The binder covers a mixed surface on a SPOR domain-containing protein from unclassified Caudoviricetes: a helical stretch rich in lysine and arginine, and beside it a hydrophobic patch formed by another helix, a strand and nearby loops. The binder is a nanobody (VHH), numbered sequentially along its chain rather than by an antibody scheme. All structures and binding effects here are computed predictions, not experimental measurements.

Target sequence: MSAKAKATMSRREELRIRERAVCMVYLDTEDVASRSAVERKFIRRQAKRHYKLDHARQHPFVVEFRTDAWDDQYWMMSTKSFRSERSADRAAEKLRKVGLSAVVIDNPLYVG

Starting binder: EVQLVESGGGLVQAGGSLRLSCVASGIDIEDDLLAWYRQPPGNERDWVATIIDGGTIYADSVKGRFTVSRDNAKNTLYLQMNSLEPEDTATYYCWDFDDDIWGQGTLVTVSS

A model of the two together, with the target as the first chain:
């Protein structure tokens, strides 16, 4: 996106850009429209979460999570990041206590 | 600012029903991971139920009796509680994991 387009970009347009990026990372294509209904739902959910994370203060760690009730294998990312591995571990444990699988990973948006 | 407000608590006899509401303001709760917790008098908060886009998960103690649902148009989370028992007496809280916010709670008292 050009700097001009980025400066005036709506939330909807930002989300569409993130959807293509998610599709590329997980499915090796930017062609969101051709994905299955299950894949498109994952892409939309993950893009919304990345949007929230990108607009939050960045720290070194994030949490990924999923539920066994989902018939997909994709992990969702937390919408906030954590200053320490210990605080991320506590957040992951809260998710486990509400019936989810959760893991701590490095925040890909953290620059240091 | 972001706020969750629970309501619908009260006094009910064993075997009765209540529907709790949690109204969100300042955020759109569509696609968020949301949960209900309860805090019995003199005890710690216990997880009750979780809703996320892809499913619902219940604590064993409430499974089959409680139903969590979401009305995105009203930005509201619900907990329908049926077949209430005295052990269900607690202050009930809603929690949004994505924004890490809690409501103030609503008291449910179940008399025998």
């Amino acid at each position: 996106m050009s700097a001009k387009a980025k400066a005036t970009m709506s939330r909807r347009e930002e989300l569409r850009i993130r959807e293509r990026a998610v599709c590329m990372v997980y499915l090796d294509t930017e062609d969101v429209a051709s994905r299955s209904a299950v894949e498109r739902k994952f892409i939309r959910r993950q893009a919304k979460r990345h949007y929230k994370l990108d607009h939050a203060r960045q720290h070194p760690f994030v949490v990924e999570f999923r539920t066994d009730a989902w018939d997909d294998q994709y992990w969702m990312m937390s919408t906030k990041s954590f200053r320490s591995e210990r605080s991320a571990d506590r957040a992951a444990e809260k998710l486990r206590k509400v019936g989810l699988s959760a893991v701590v990973i490095d925040n890909p948006l953290y620059v240091g | 600012e972001v706020q969750l407000v629970e309501s619908g608590g009260g006094l009910v006899q064993a075997g009765g029903s209540l529907r709790l509401s949690c109204v969100a303001s300042g955020i759109d709760i569509e696609d968020d991971l949301l949960a209900w917790y309860r805090q019995p008098p003199g005890n710690e908060r216990d997880w009750v139920a979780t809703i996320i886009d892809g499913g619902t998960i219940y604590a064993d103690s409430v499974k089959g009796r409680f139903t969590v649902s979401r009305d995105n148009a009203k930005n509201t989370l619900y907990l329908q509680m049926n077949s209430l028992e005295p052990e269900d007496t607690a202050t009930y809280y809603c929690w949004d994991f994505d924004d890490d916010i809690w409501g103030q709670g609503t008291l449910v008292t179940v008399s025998s």

At the start, binder residues L33, Y37, W47, I52, I57 and F97 cover the hydrophobic patch, while D31, D32, D53, D98 and D100 pair with the target's positive charges. Every substitution is made in the binder, and each design is compared with the parent sequence, the best one so far.

What does G54V do in CDR2?

Prediction: It is neutral. Glycine's backbone hydrogen bond to target W70 gives way to valine packing against target W70 and M76. The binder shifts, trading some salt bridges for others, so gains and losses may cancel.

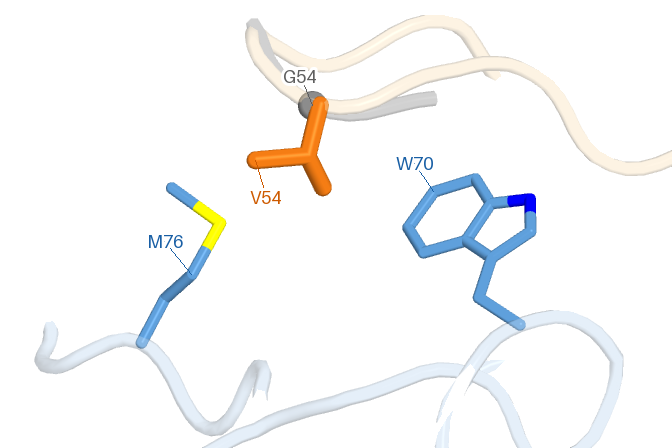
G54V near target W70 and M76, with the old side chain gray, the new one orange and target residues blue. Dashes in these pictures mark polar contacts in a single prediction; only those that persist from model to model count as bonds in the text.

How do T50G and I52V fare together in CDR2?

Prediction: The modelled interaction gets weaker, with no reliable pose. In the parent, T50 hydrogen-bonds to the backbone of target V98, and I52 rests on target F65 and W70. Trimming both may leave the patch poorly filled, but their effects cannot be separated.

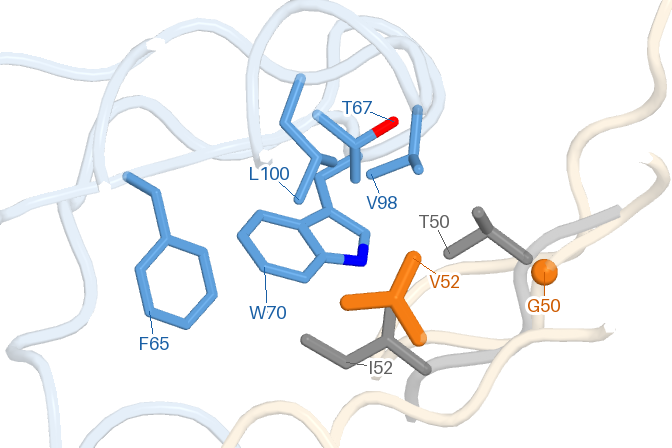
T50G and I52V on the parent's pose, near target F65, W70 and V98.

What happens with G54S?

Prediction: Affinity is expected to stay about level. The backbone bond to target W70 disappears, and serine finds no lasting partner. The binder moves and its D28 picks up a salt bridge to target K41, perhaps offsetting those lost to target R45 and R49.

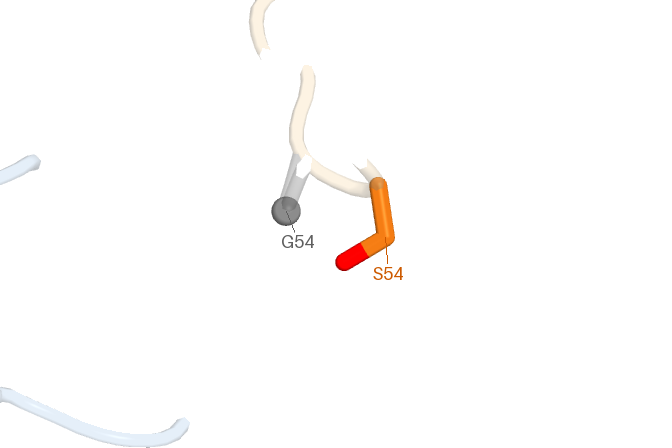
G54S, with no target residue close enough to draw.

What is the effect of I52L?

Prediction: Modelled affinity hardly changes. Leucine keeps the contact with target F65 and exchanges target W70 for M76 as the pose shifts. The patch seems to accept either hydrophobic shape.

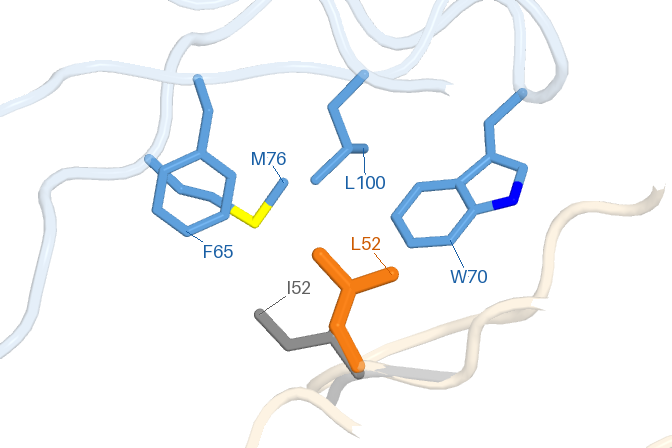
I52L near target F65, W70, M76 and L100.

What about T50D with G54S?

Prediction: The pair is strongly deleterious, and the binder cannot be placed with confidence. G54S alone is neutral, so suspicion falls on T50D. Aspartate cannot donate a hydrogen bond as threonine can, and it would bring a charge beside hydrophobic target V98.

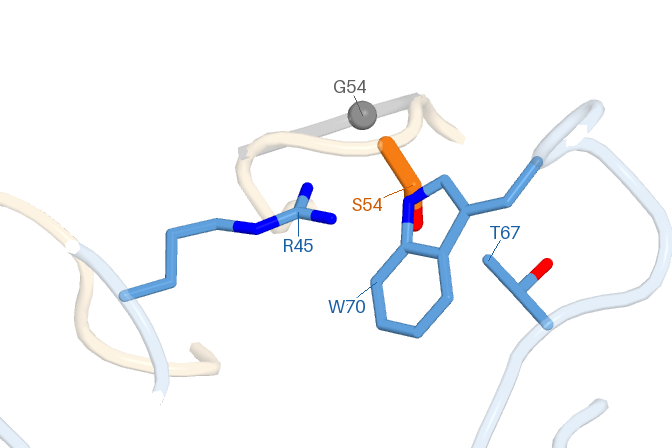
G54S in the design with T50D, on the parent's pose near target R45, T67 and W70.

How does I57Y fare in CDR2?

Prediction: It comes out behind. Isoleucine sits against target G99 and L100, whereas tyrosine only grazes target T67 and L100. The larger ring probably fits this loop less well.

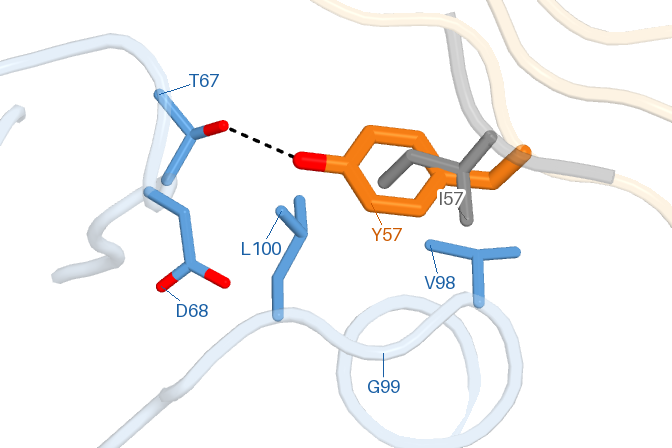
I57Y near target T67, G99 and L100.

What does F97P do in CDR3?

Prediction: It comes out roughly even. Phenylalanine packs against target S78 and L95, while proline just brushes L95, and salt bridges to target K52 and K80 disappear. The contacts do not explain why this costs so little.

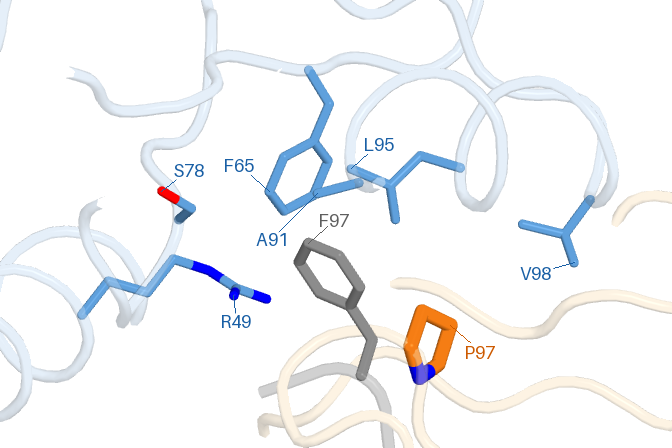
F97P near target S78, A91 and L95.

What follows from I52D?

Prediction: Modelled affinity decreases sharply, and no dependable pose emerges. Isoleucine lies against the rings of target F65 and W70. Burying a carboxylate there would strip it of water without supplying a partner, which likely explains the contrast with leucine.

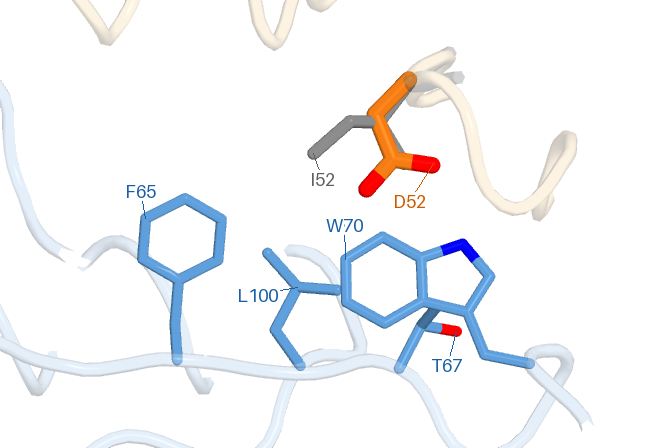
I52D on the parent's pose, near target F65 and W70.

How does D100P affect CDR3?

Prediction: It is neutral. The salt bridge to target K80 goes, and proline makes no steady contact. The binder repositions, touching target R12 and R16 but losing packing on F65. That salt bridge appears dispensable.

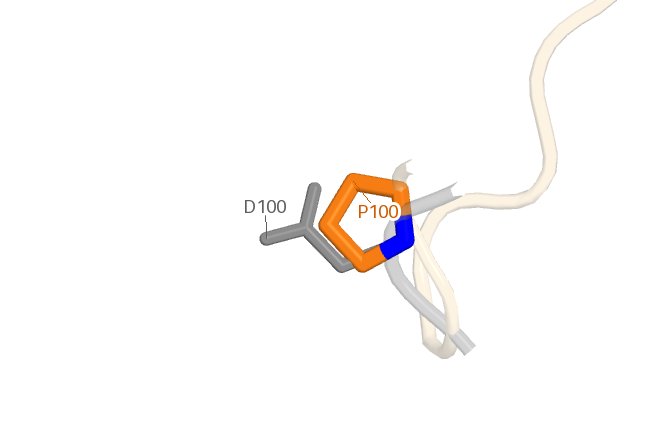
D100P, with no target residue close enough to draw.

What does D32S do in CDR1?

Prediction: The modelled interaction gets stronger. Aspartate's salt bridge to target K52 is lost, and serine has no regular partner. Binder T50 now packs against target V98, but two CDR3 contacts lapse, so the contacts offer no clear explanation. D32S joins the parent sequence.

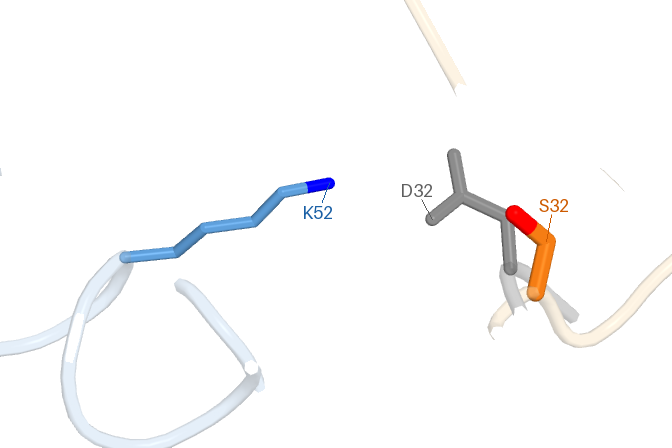
D32S near target K52.

What about E30S in CDR1 with D98L in CDR3?

Prediction: The pair is expected to reduce affinity greatly, and the pose becomes uncertain. E30 only skims target R45, but D98 forms a salt bridge with target R49 and a hydrogen bond with T79. Leucine can make neither, so it is the likelier cause, though it is not tested alone.

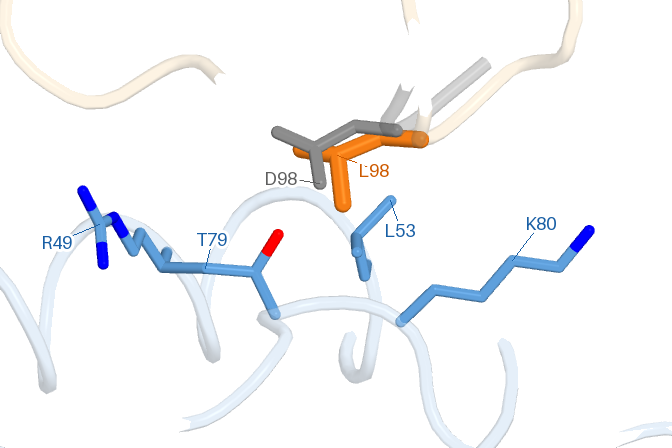
D98L near target R49, T79 and K80.

How does I52L fare now that the parent carries D32S?

Prediction: It is again neutral. Here isoleucine packs only on target F65, and leucine adds W70 and M76, while binder I57 loses target G99. Touching more residues need not improve a design.

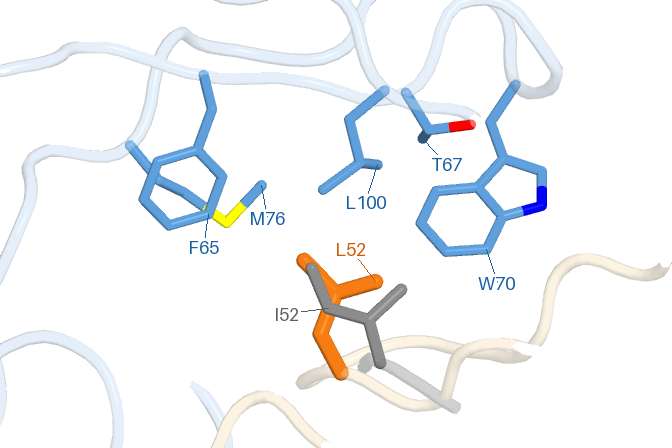
I52L near target F65, W70 and M76.

What happens when I57L accompanies D98I?

Prediction: The design falls far behind, without a trustworthy pose. I57L reshapes the side chain lying on target G99 and L100, and D98I removes the polar group that binds target R49 and T79. The resemblance to the D98L design points toward position 98 without proving it.

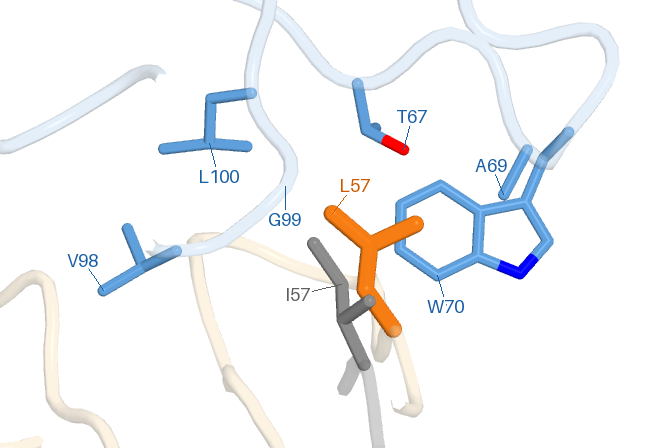
I57L near target T67, G99 and L100.

How do G54D and D98E fare together?

Prediction: Modelled affinity increases. G54 barely reaches target W70, whereas aspartate forms salt bridges with target K41 and R45. E98 gives up the bridge to target R49 but keeps its hold on T79 and adds hydrogen bonds to T79's backbone and to K80. Both acids plausibly suit this basic, polar region, and neither can take sole credit. Both enter the parent sequence.

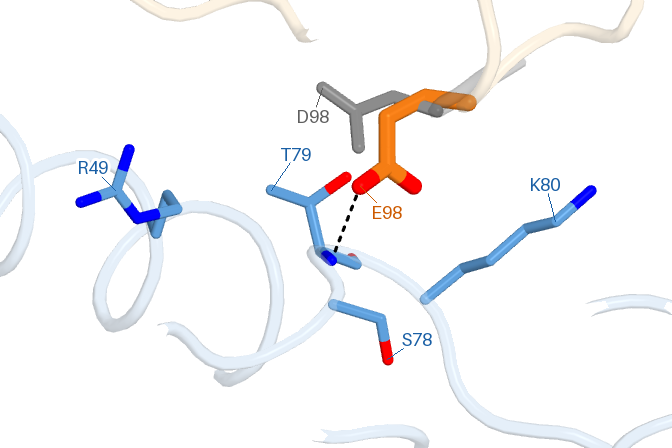
D98E near target R49, S78, T79 and K80.

What do G55E and I57N do in CDR2?

Prediction: The modelled interaction gets weaker. Position 55 goes from brushing target W70 to packing on target A69, while asparagine loses isoleucine's close fit against target T67, G99 and L100. Binder W47 and W95 also lose contacts nearby. Poorer packing at 57 would agree with I57Y, though G55E may contribute.

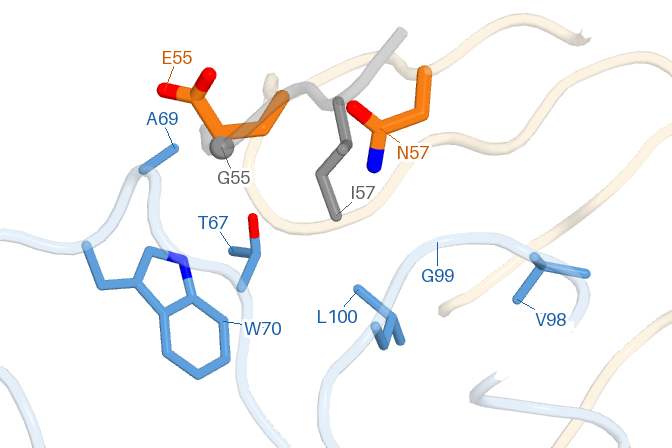
G55E and I57N near target A69, G99 and L100.

What about I52V with G55A?

Prediction: Little change in affinity is expected. Valine keeps target W70 but loses F65 and M76, while alanine packs on W70 where glycine hardly touches it. Alanine may compensate, or valine may simply suffice, which would implicate T50G in the earlier pairing.

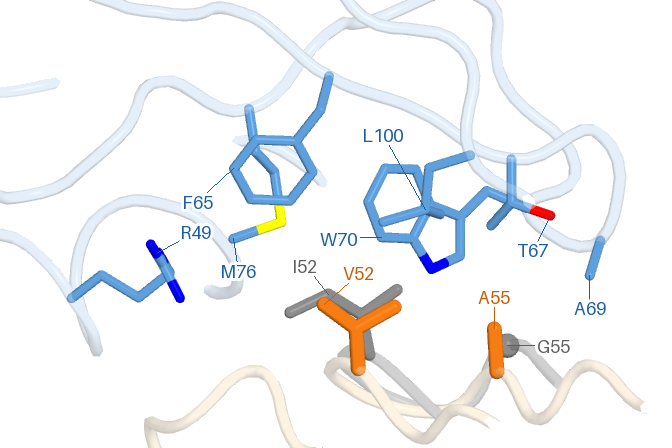
I52V and G55A near target F65, W70 and M76.

What is the effect of D53Y in CDR2?

Prediction: It is expected to enhance affinity greatly. Aspartate packs on target R45 and W70 and forms a salt bridge with R49. Tyrosine keeps that packing, adds target M76 and hydrogen-bonds to R49. Its ring and hydroxyl seem well matched to a spot where hydrophobic and basic surfaces meet. The substitution is kept.

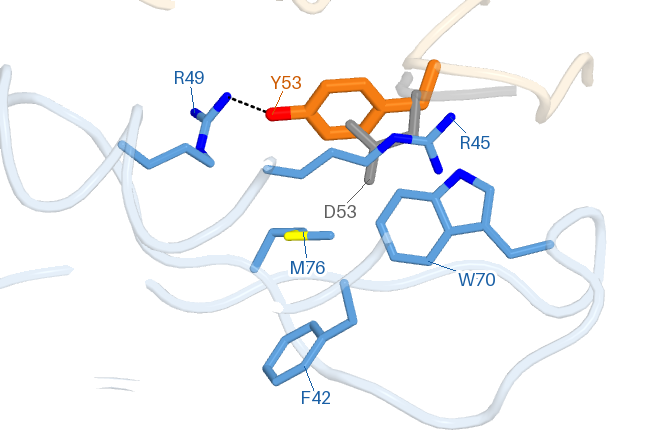
D53Y near target R45, R49, W70 and M76.

This design, carrying D32S, D53Y, G54D and D98E, is the best overall. It comes out far ahead of the start in the prediction, with a confidently modelled interface.

Final binder: EVQLVESGGGLVQAGGSLRLSCVASGIDIEDSLLAWYRQPPGNERDWVATIIYDGTIYADSVKGRFTVSRDNAKNTLYLQMNSLEPEDTATYYCWDFEDDIWGQGTLVTVSS

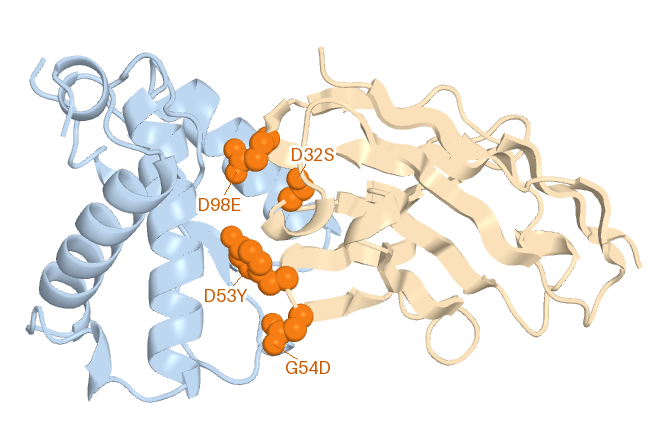
The final complex, with the target pale blue, the binder pale orange and the substituted side chains as orange spheres.

The predictions favor a binder that covers the target's hydrophobic patch and meets its basic edge with well-placed acids. Binder position 52, facing target F65 and W70, suits isoleucine or leucine, and perhaps valine. Position 57 does best with isoleucine against target G99 and L100. Binder T50 holds the backbone of target V98, with L33, Y37, W47 and W95 packing nearby, although those four are never varied.

The largest predicted gain comes from tyrosine at binder position 53, between target R45, R49, W70 and M76. Aspartate at 54, reaching target K41 and R45, and glutamate at 98, beside target R49, T79 and K80, are favored as a pair. Not every salt bridge matters: position 32 prefers serine, and 100 tolerates proline.

The predictions argue against aspartate at 52 and tyrosine at 57. With less certainty, because the evidence comes from paired substitutions, they also disfavor aspartate or glycine at 50, asparagine at 57 and a hydrophobic side chain at 98.